The target is toxin Aah6 from Androctonus.

Target sequence: GRDGYVVKNGTNCKYSCEIGSEYEYCGPLCKRKNAKTGYCYAFACWCIDVPDDVKLYGDDGTYCSS

Starting nanobody (VHH), numbered sequentially along the chain: EVQLVESGGGLVQPGGSLRLSCTASGMISSKDVIGWYRQAPGNQRELAATITGRGITKYADSVKGRFTISRDKNTVYLQMNSLKPEDTAVYYCHLFRPRRGGLPDHYWGQGTQVTVSS

Predicted complex (target, then binder):
Amino acid sequence: GRDGYVVKNGTNCKYSCEIGSEYEYCGPLCKRKNAKTGYCYAFACWCIDVPDDVKLYGDDGTYCSS
Amino acid sequence: EVQLVESGGGLVQPGGSLRLSCTASGMISSKDVIGWYRQAPGNQRELAATITGRGITKYADSVKGRFTISRDKNTVYLQMNSLKPEDTAVYYCHLFRPRRGGLPDHYWGQGTQVTVSS
């Protein structure tokens, strides 16, 4: 698995978050993406040990459009 | 194992300026996120400003346009302009250190007092 920012389905957009509430939001989010867990890093959810078939921010450029 | 030392606090009149410094005892990596939090009496500690190792900054709405965070090597600065009485607080330096495959580390300084009063 890889560590990285997961993106919203069908986009290249990260999930925004605030430092201080990272386990309530990013942890469950990352687990829904089959990662081990996650936390808020530089204002976006960073997931730990993400499956190789899950897209991460940067895999398809860095431009985000919703 | 990282020690953070704040300096630069003091008493200033409304409209004045102060520059806070935070020096880390160890190396600050490009992956670290460093910031300033503040806590007024009776309130919870709140974020004022952060800067990433790549230079990306974020500010609380209450300080945007008045505060500027910057970094030079192991020292992070907070330039506070147009100070208001509501900026009175203890300001804490904070270092967020991500870890490969694990949960991050958090380090805090002991704080420096900023008092804005006529």
């Amino acid at each position: 698995g890889r560590d990285g920012y997961v993106v919203k389905n069908g986009t290249n957009c990260k999930y925004s978050c605030e430092i201080g509430s990272e386990y309530e939001y990013c942890g469950p989010l990352c687990k829904r993406k089959n990662a081990k867990t996650g936390y808020c890093y530089a204002f976006a959810c960073w997931c730990i040990d993400v499956p190789d078939d899950v897209k991460l921010y940067g895999d398809d450029g860095t431009y985000c459009s919703s | 194992e990282v020690q953070l030392v704040e300096s630069g606090g003091g008493l200033v009149q409304p409209g004045g300026s102060l520059r806070l410094s935070c020096t880390a005892s160890g190396m600050i990596s490009s992956k670290d996120v460093i910031g300033w939090y503040r806590q007024a009496p009776g309130n919870q500690r709140e974020l004022a400003a952060t800067i990433t190792g790549r230079g990306i900054t974020k500010y609380a709405d209450s300080v945007k346009g008045r505060f500027t965070i910057s970094r030079d090597k192991n020292t992070v600065y907070l330039q506070m302009n147009s100070l208001k009485p509501e900026d009175t607080a203890v300001y804490y330096c904070h270092l967020f250190r991500p870890r490969r495959g694990g949960l991050p580390d958090h380090y805090w300084g002991q704080g420096t007092q900023v008092t804005v009063s006529s």

All structures and outcomes here are computed predictions rather than measurements, and real binding may differ.

Round 1 makes the substitution K31T in the binder's CDR1, and it is predicted to be harmless, ranking about level with the start. Lys31 hydrogen-bonds to target Tyr41 through its backbone, and Thr31 does the same. A main-chain bond does not need the long, charged side chain, which probably explains the tolerance. The starting design remains the reference, the best design so far, on which each new round builds.

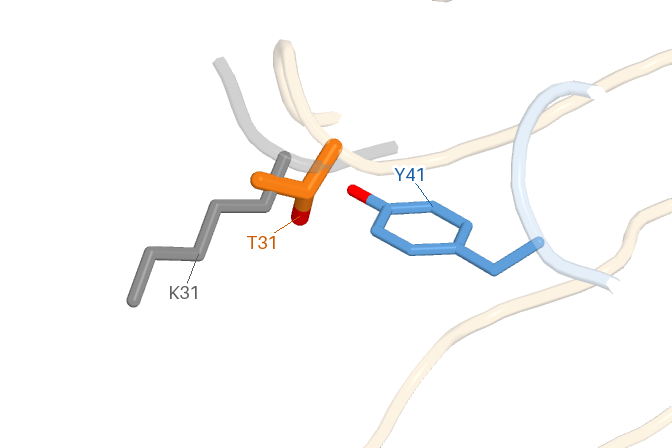
K31T beside target Tyr41, with the old side chain in gray, the new one in orange and the target in blue. In every panel, a dashed line is a polar contact in that particular model; the discussion ignores those that don't recur across predictions.

Round 2 introduces T52Y in CDR2 and ranks better. The binder's Thr52 only grazes target Ala42, whereas Tyr52 packs against it. Alanine offers just a methyl group, and the longer reach and broad face of a tyrosine ring seem to cover that small nonpolar spot better than threonine can. T52Y is carried forward into the new reference.

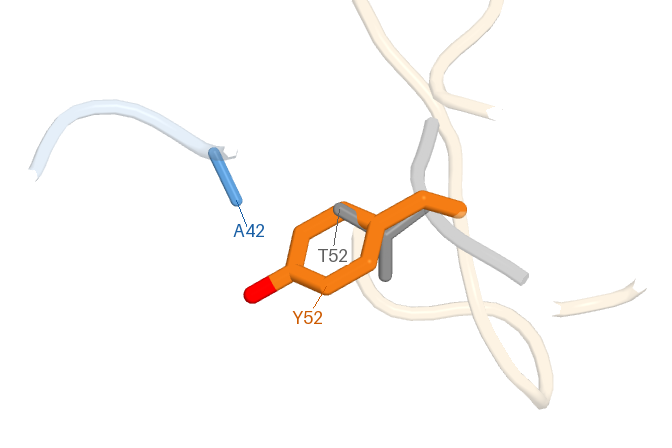
T52Y shown with target Ala42.

In round 3, Y52S at the same position is predicted to weaken binding. The ring that rests on target Ala42 is gone, and the serine variant cannot be placed on the toxin with confidence, so its contacts are unknown. With both threonine and serine ranking below tyrosine, a small hydroxyl side chain appears insufficient here. Tyr52 stays.

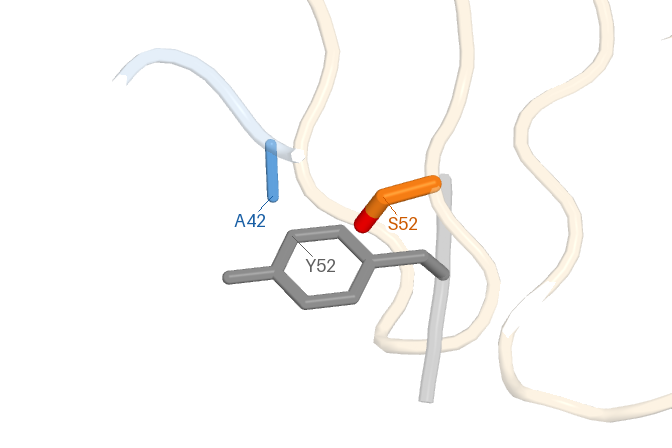
Y52S next to target Ala42.

Round 4 changes two neighbors in CDR3, R100Y/G101I, and ranks far worse. In the reference, binder Arg100 lightly touches target Asp3, and the backbone of Gly101 hydrogen-bonds to the same residue. The variant has no reliable binding pose. Removing a positive charge and adding two bulky, largely nonpolar side chains beside a carboxylate is plausibly a poor match, and branched isoleucine may also restrict the loop. The two effects cannot be separated, and neither substitution is kept.

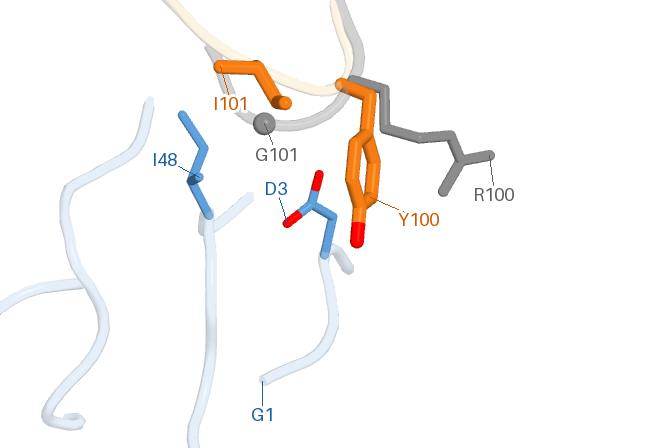
R100Y/G101I laid onto the earlier design's pose, with target Gly1, Asp3 and Ile48.

F96R, in round 5, is predicted to destabilize the complex severely. Phe96 in the binder's CDR3 lies against target Tyr39 and Tyr41, aromatic residues on one strand. With arginine there, the prediction settles on no dependable arrangement. The likely reason is that this patch favors nonpolar packing, and a charged group is costly to withdraw from water. The reference is unchanged.

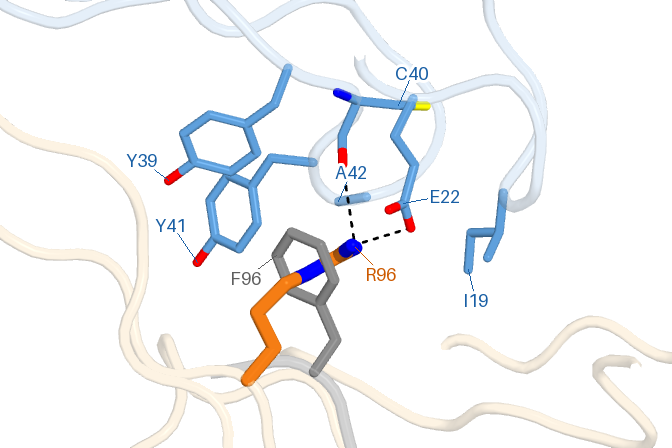
F96R among target Ile19, Glu22, Tyr39, Cys40, Tyr41 and Ala42.

Round 6 combines G55D/F96L, and the pair is predicted to strengthen binding. Binder position 55 in CDR2 makes no consistent contact with the target as either glycine or aspartate. Leu96 retains the packing against target Tyr41, though in this design it lacks phenylalanine's contact with Tyr39. Leucine preserves the nonpolar character that arginine removes and may fit more easily than a rigid ring, but the contacts do not explain the gain or show which substitution provides it. Both enter the reference.

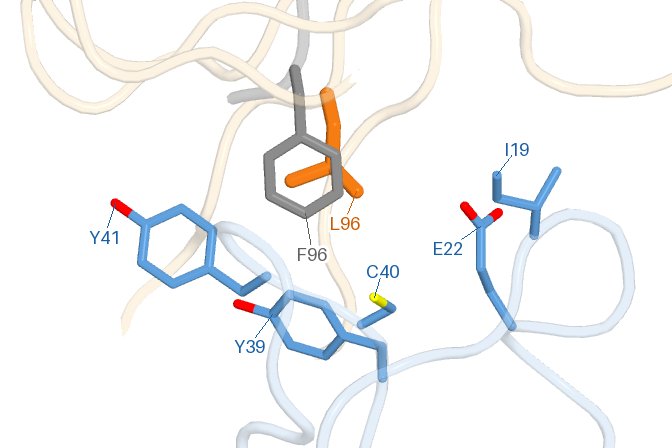
F96L with target Ile19, Glu22, Tyr39, Cys40 and Tyr41.

Round 7 tries L103S/P104V in CDR3, which is predicted to be very harmful. In the reference, binder Leu103 sits against target Thr37 and Pro104 against target Tyr39. No trustworthy pose emerges for the variant. Serine gives up leucine's hydrophobic surface, while valine lacks the ring that lets proline both constrain the backbone and lie against a tyrosine. Either loss could be responsible, and the pair is dropped.

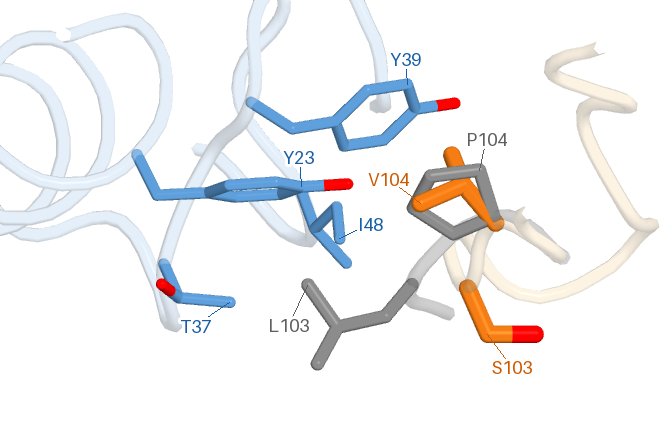
L103S/P104V superimposed on the earlier design's pose, near target Tyr23, Thr37, Tyr39 and Ile48.

With I56F/G101R, round 8 is predicted to stabilize the complex. Binder Ile56 packs against target Phe43, which Phe56 only brushes. In CDR3, Gly101 offers just a backbone hydrogen bond to target Asp3. Arg101 lies against Asp3, forms salt bridges with target Asp3 and Asp49, and hydrogen-bonds to the backbone of target Gly1. Binder Gly102 takes over the backbone bond to Asp3, while binder Val33 loses its packing on target Ala42. A long, positive side chain suits this acidic patch and may account for the gain, although the round does not isolate it. Both substitutions are carried forward.

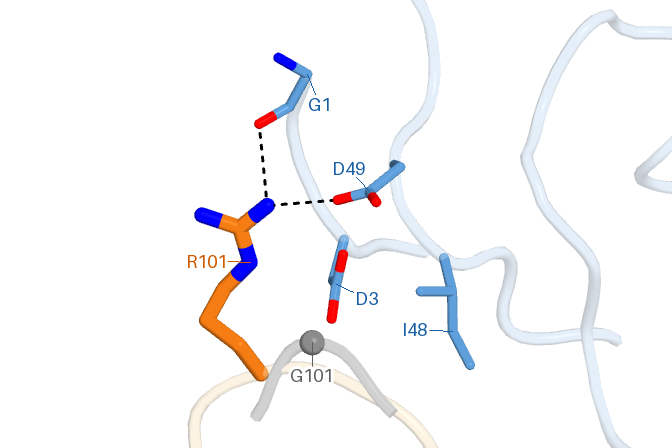
G101R with target Gly1, Asp3, Ile48 and Asp49.

Round 9, Y52L/Y59I in CDR2, ranks worse. Binder Tyr52 by now spans target Tyr41, Ala42 and Phe43, whereas Leu52 makes only glancing contact with Tyr41 and Ala42. Binder Tyr59 just reaches target Ile19, but Ile59 has no steady partner, and the framework residue Leu47 also loses its hold on Ile19. Hydrophobicity alone seems not to replace the broad ring at position 52, though the change at 59 may share the blame. Both tyrosines stay.

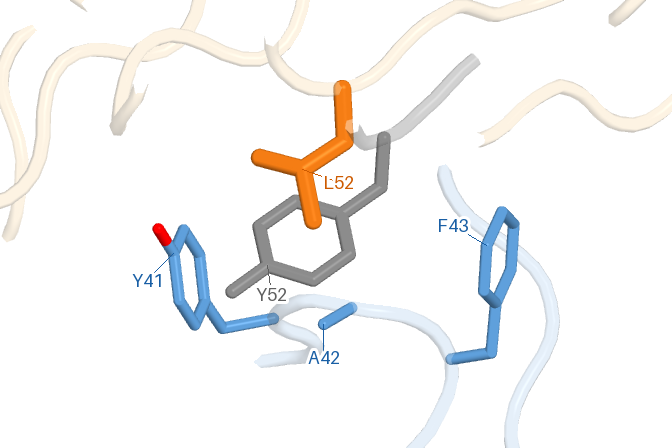
Y52L beside target Tyr41, Ala42 and Phe43.

In round 10, L96V/G102K is predicted to weaken binding. Binder Leu96, which in this reference packs against both target Tyr39 and Tyr41, becomes a shorter valine with no lasting contact. Lys102 loses glycine's backbone bond to target Asp3 and merely skims target Tyr39 and Ile48. Binder Arg101 exchanges its salt bridge with Asp3 for a backbone bond, and Tyr52 leaves target Phe43, although Val33 regains target Ala42. The aromatic and acidic patches both appear less well served, and neither substitution is kept.

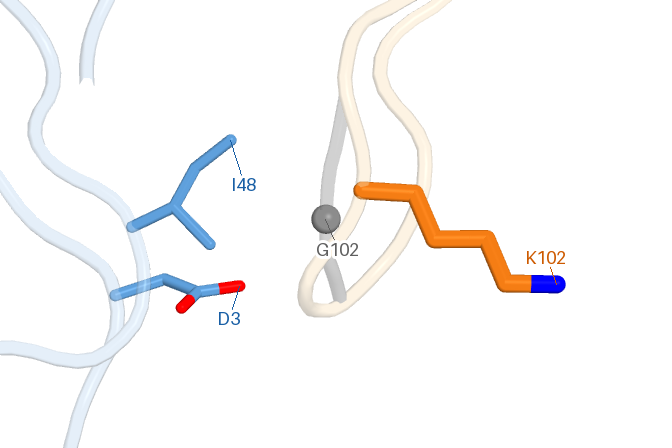
G102K shown with target Asp3 and Ile48.

Round 11 pairs F56W/P104D and ranks far below the reference. Binder Phe56 has only marginal contact with target Phe43, while Pro104 rests on target Tyr39. The variant's placement is too uncertain to describe. Aspartate would put a charge against the tyrosine ring and remove proline's constraint on the loop, which makes it a reasonable suspect, but the bulk of tryptophan cannot be ruled out. The pair is discarded.

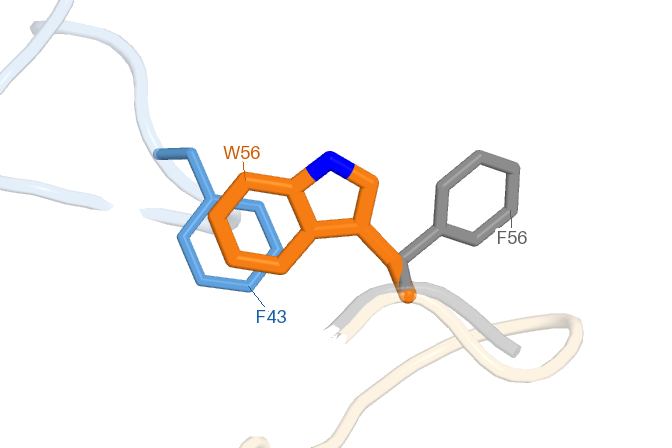
F56W laid onto the earlier design's pose, beside target Phe43.

The single substitution K58I in round 12 is predicted to be harmful. This CDR2 position packs against target Phe43 as either lysine or isoleucine, so the contacts do not explain the drop. One possibility is that lysine's long, flexible carbon chain follows the ring more comfortably than a short, branched one, while its charged tip stays in water. The reference keeps Lys58.

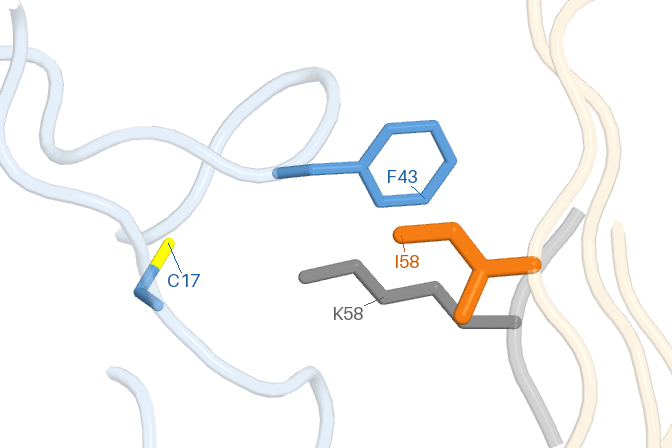
K58I with target Cys17 and Phe43.

Round 13 makes Y52E/G102K, which is predicted to destabilize the complex. Binder Glu52 hydrogen-bonds to target Tyr41 but gives up tyrosine's packing across Tyr41, Ala42 and Phe43. Lys102 again trades the backbone bond to target Asp3 for faint contact with Tyr39 and Ile48. Binder Leu47 comes away from target Ile19, and Leu96 from target Tyr39. As in round 10, the salt bridge from binder Arg101 to Asp3 gives way to a backbone bond, suggesting that lysine at 102 disturbs its neighbor. Neither substitution is retained.

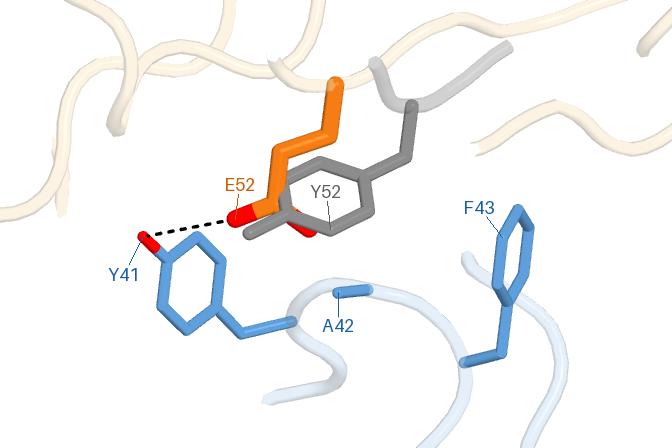
Y52E next to target Tyr41, Ala42 and Phe43.

K31S/R101G, in round 14, ranks worse. Binder Ser31 preserves the backbone bond to target Tyr41, as threonine does. Gly101 bonds to target Asp3 through its backbone in place of Gly102, but arginine's salt bridges and its bond to target Gly1 disappear. Binder Leu103 picks up target Thr37, and Tyr52 loses target Phe43. Given the tolerance of position 31 in round 1, the missing arginine is the likelier cause. The reference stands.

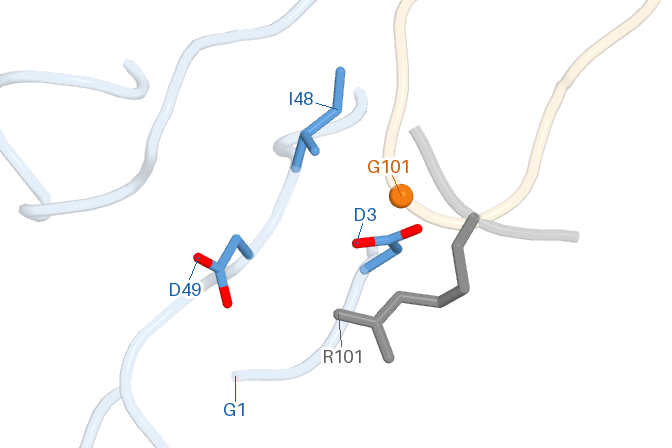
R101G among target Gly1, Asp3, Ile48 and Asp49.

Round 15 tests Y59P/L96F, and the pair is predicted to weaken binding. Binder Pro59 lacks tyrosine's light contact with target Ile19, and the pose shifts. Phe96 packs against target Glu22, Tyr23 and Tyr39, where leucine covers Tyr39 and Tyr41. Target Tyr41 loses binder Val33 and meets Lys31 through packing instead of a backbone bond. Binder Leu47 moves from target Ile19 to Gly20, and Tyr52 now reaches Ile19. The result agrees with round 6 in favoring the design with leucine, but proline could itself distort CDR2. Both substitutions are set aside.

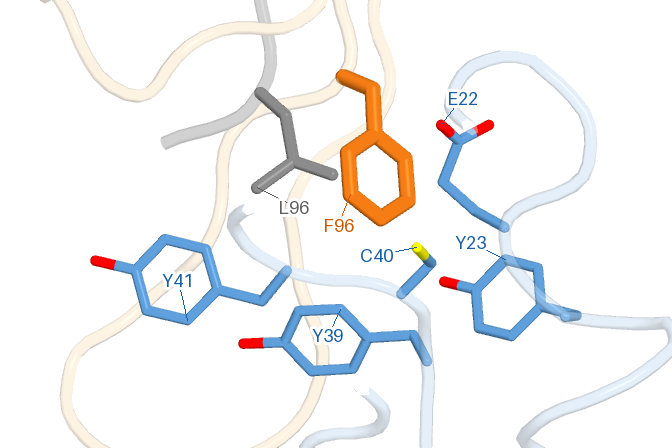
L96F with target Glu22, Tyr23, Tyr39, Cys40 and Tyr41.

In round 16, K58F/P104K is predicted to destabilize the complex greatly. Binder Lys58 and Pro104 lie against target Phe43 and Tyr39, respectively, and replacing both leaves no credible pose. Every variant that removes Pro104 ranks far worse, whether the replacement is nonpolar, acidic or basic. That points to the proline, although each also carries a second substitution, and position 58 is sensitive on its own. The pair is not kept.

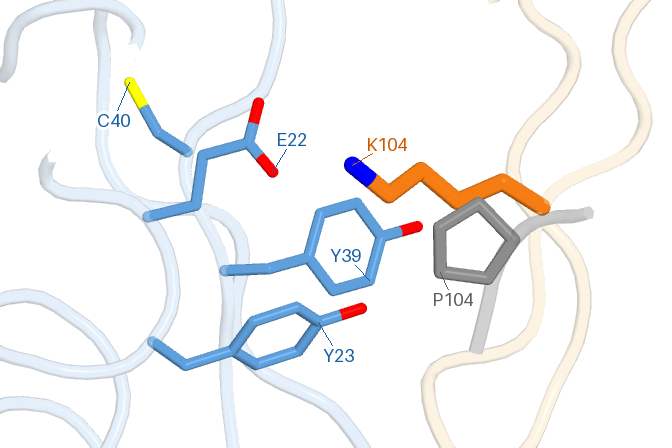
P104K near target Glu22, Tyr23, Tyr39 and Cys40.

The best design overall is the reference from round 8, carrying T52Y/G55D/I56F/F96L/G101R. It ranks far better than the start, and its interface is predicted with moderate confidence.

Final sequence: EVQLVESGGGLVQPGGSLRLSCTASGMISSKDVIGWYRQAPGNQRELAATIYGRDFTKYADSVKGRFTISRDKNTVYLQMNSLKPEDTAVYYCHLLRPRRRGLPDHYWGQGTQVTVSS

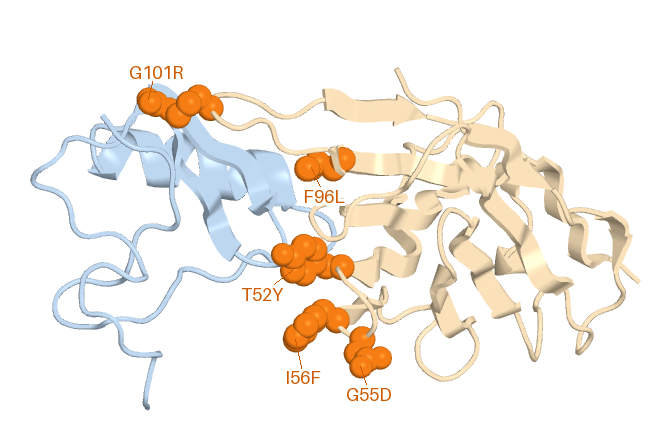
The whole final complex, with the target in pale blue, the binder in pale orange and the side chains that differ from the start as orange spheres.

The predictions favor a binder that covers the toxin's Tyr39, Tyr41, Ala42 and Phe43 with well-fitted nonpolar surface. On the binder, that means a broad aromatic tyrosine at 52, a medium-sized hydrophobic residue such as leucine at 96, proline at 104, and lysine's long chain at 58. Binder Val33 and Pro98 add packing on target Tyr41, and Thr50 on target Phe43, while binder Leu47 and Leu103 meet target Ile19 and Ile48. At the target's acidic Asp3 and Asp49, the favored arrangement is arginine at binder position 101 with a flexible glycine at 102. Position 31 works through its backbone and accepts threonine, and the separate value of Asp55 and Phe56 is unresolved.

The predictions disfavor serine at 52, arginine at 96 and isoleucine at 58, each tested alone. On the less direct evidence of paired substitutions, they also argue against leucine or glutamate at 52, valine at 96, isoleucine or a return to glycine at 101, lysine at 102, and replacing Tyr59, Leu103 or especially Pro104.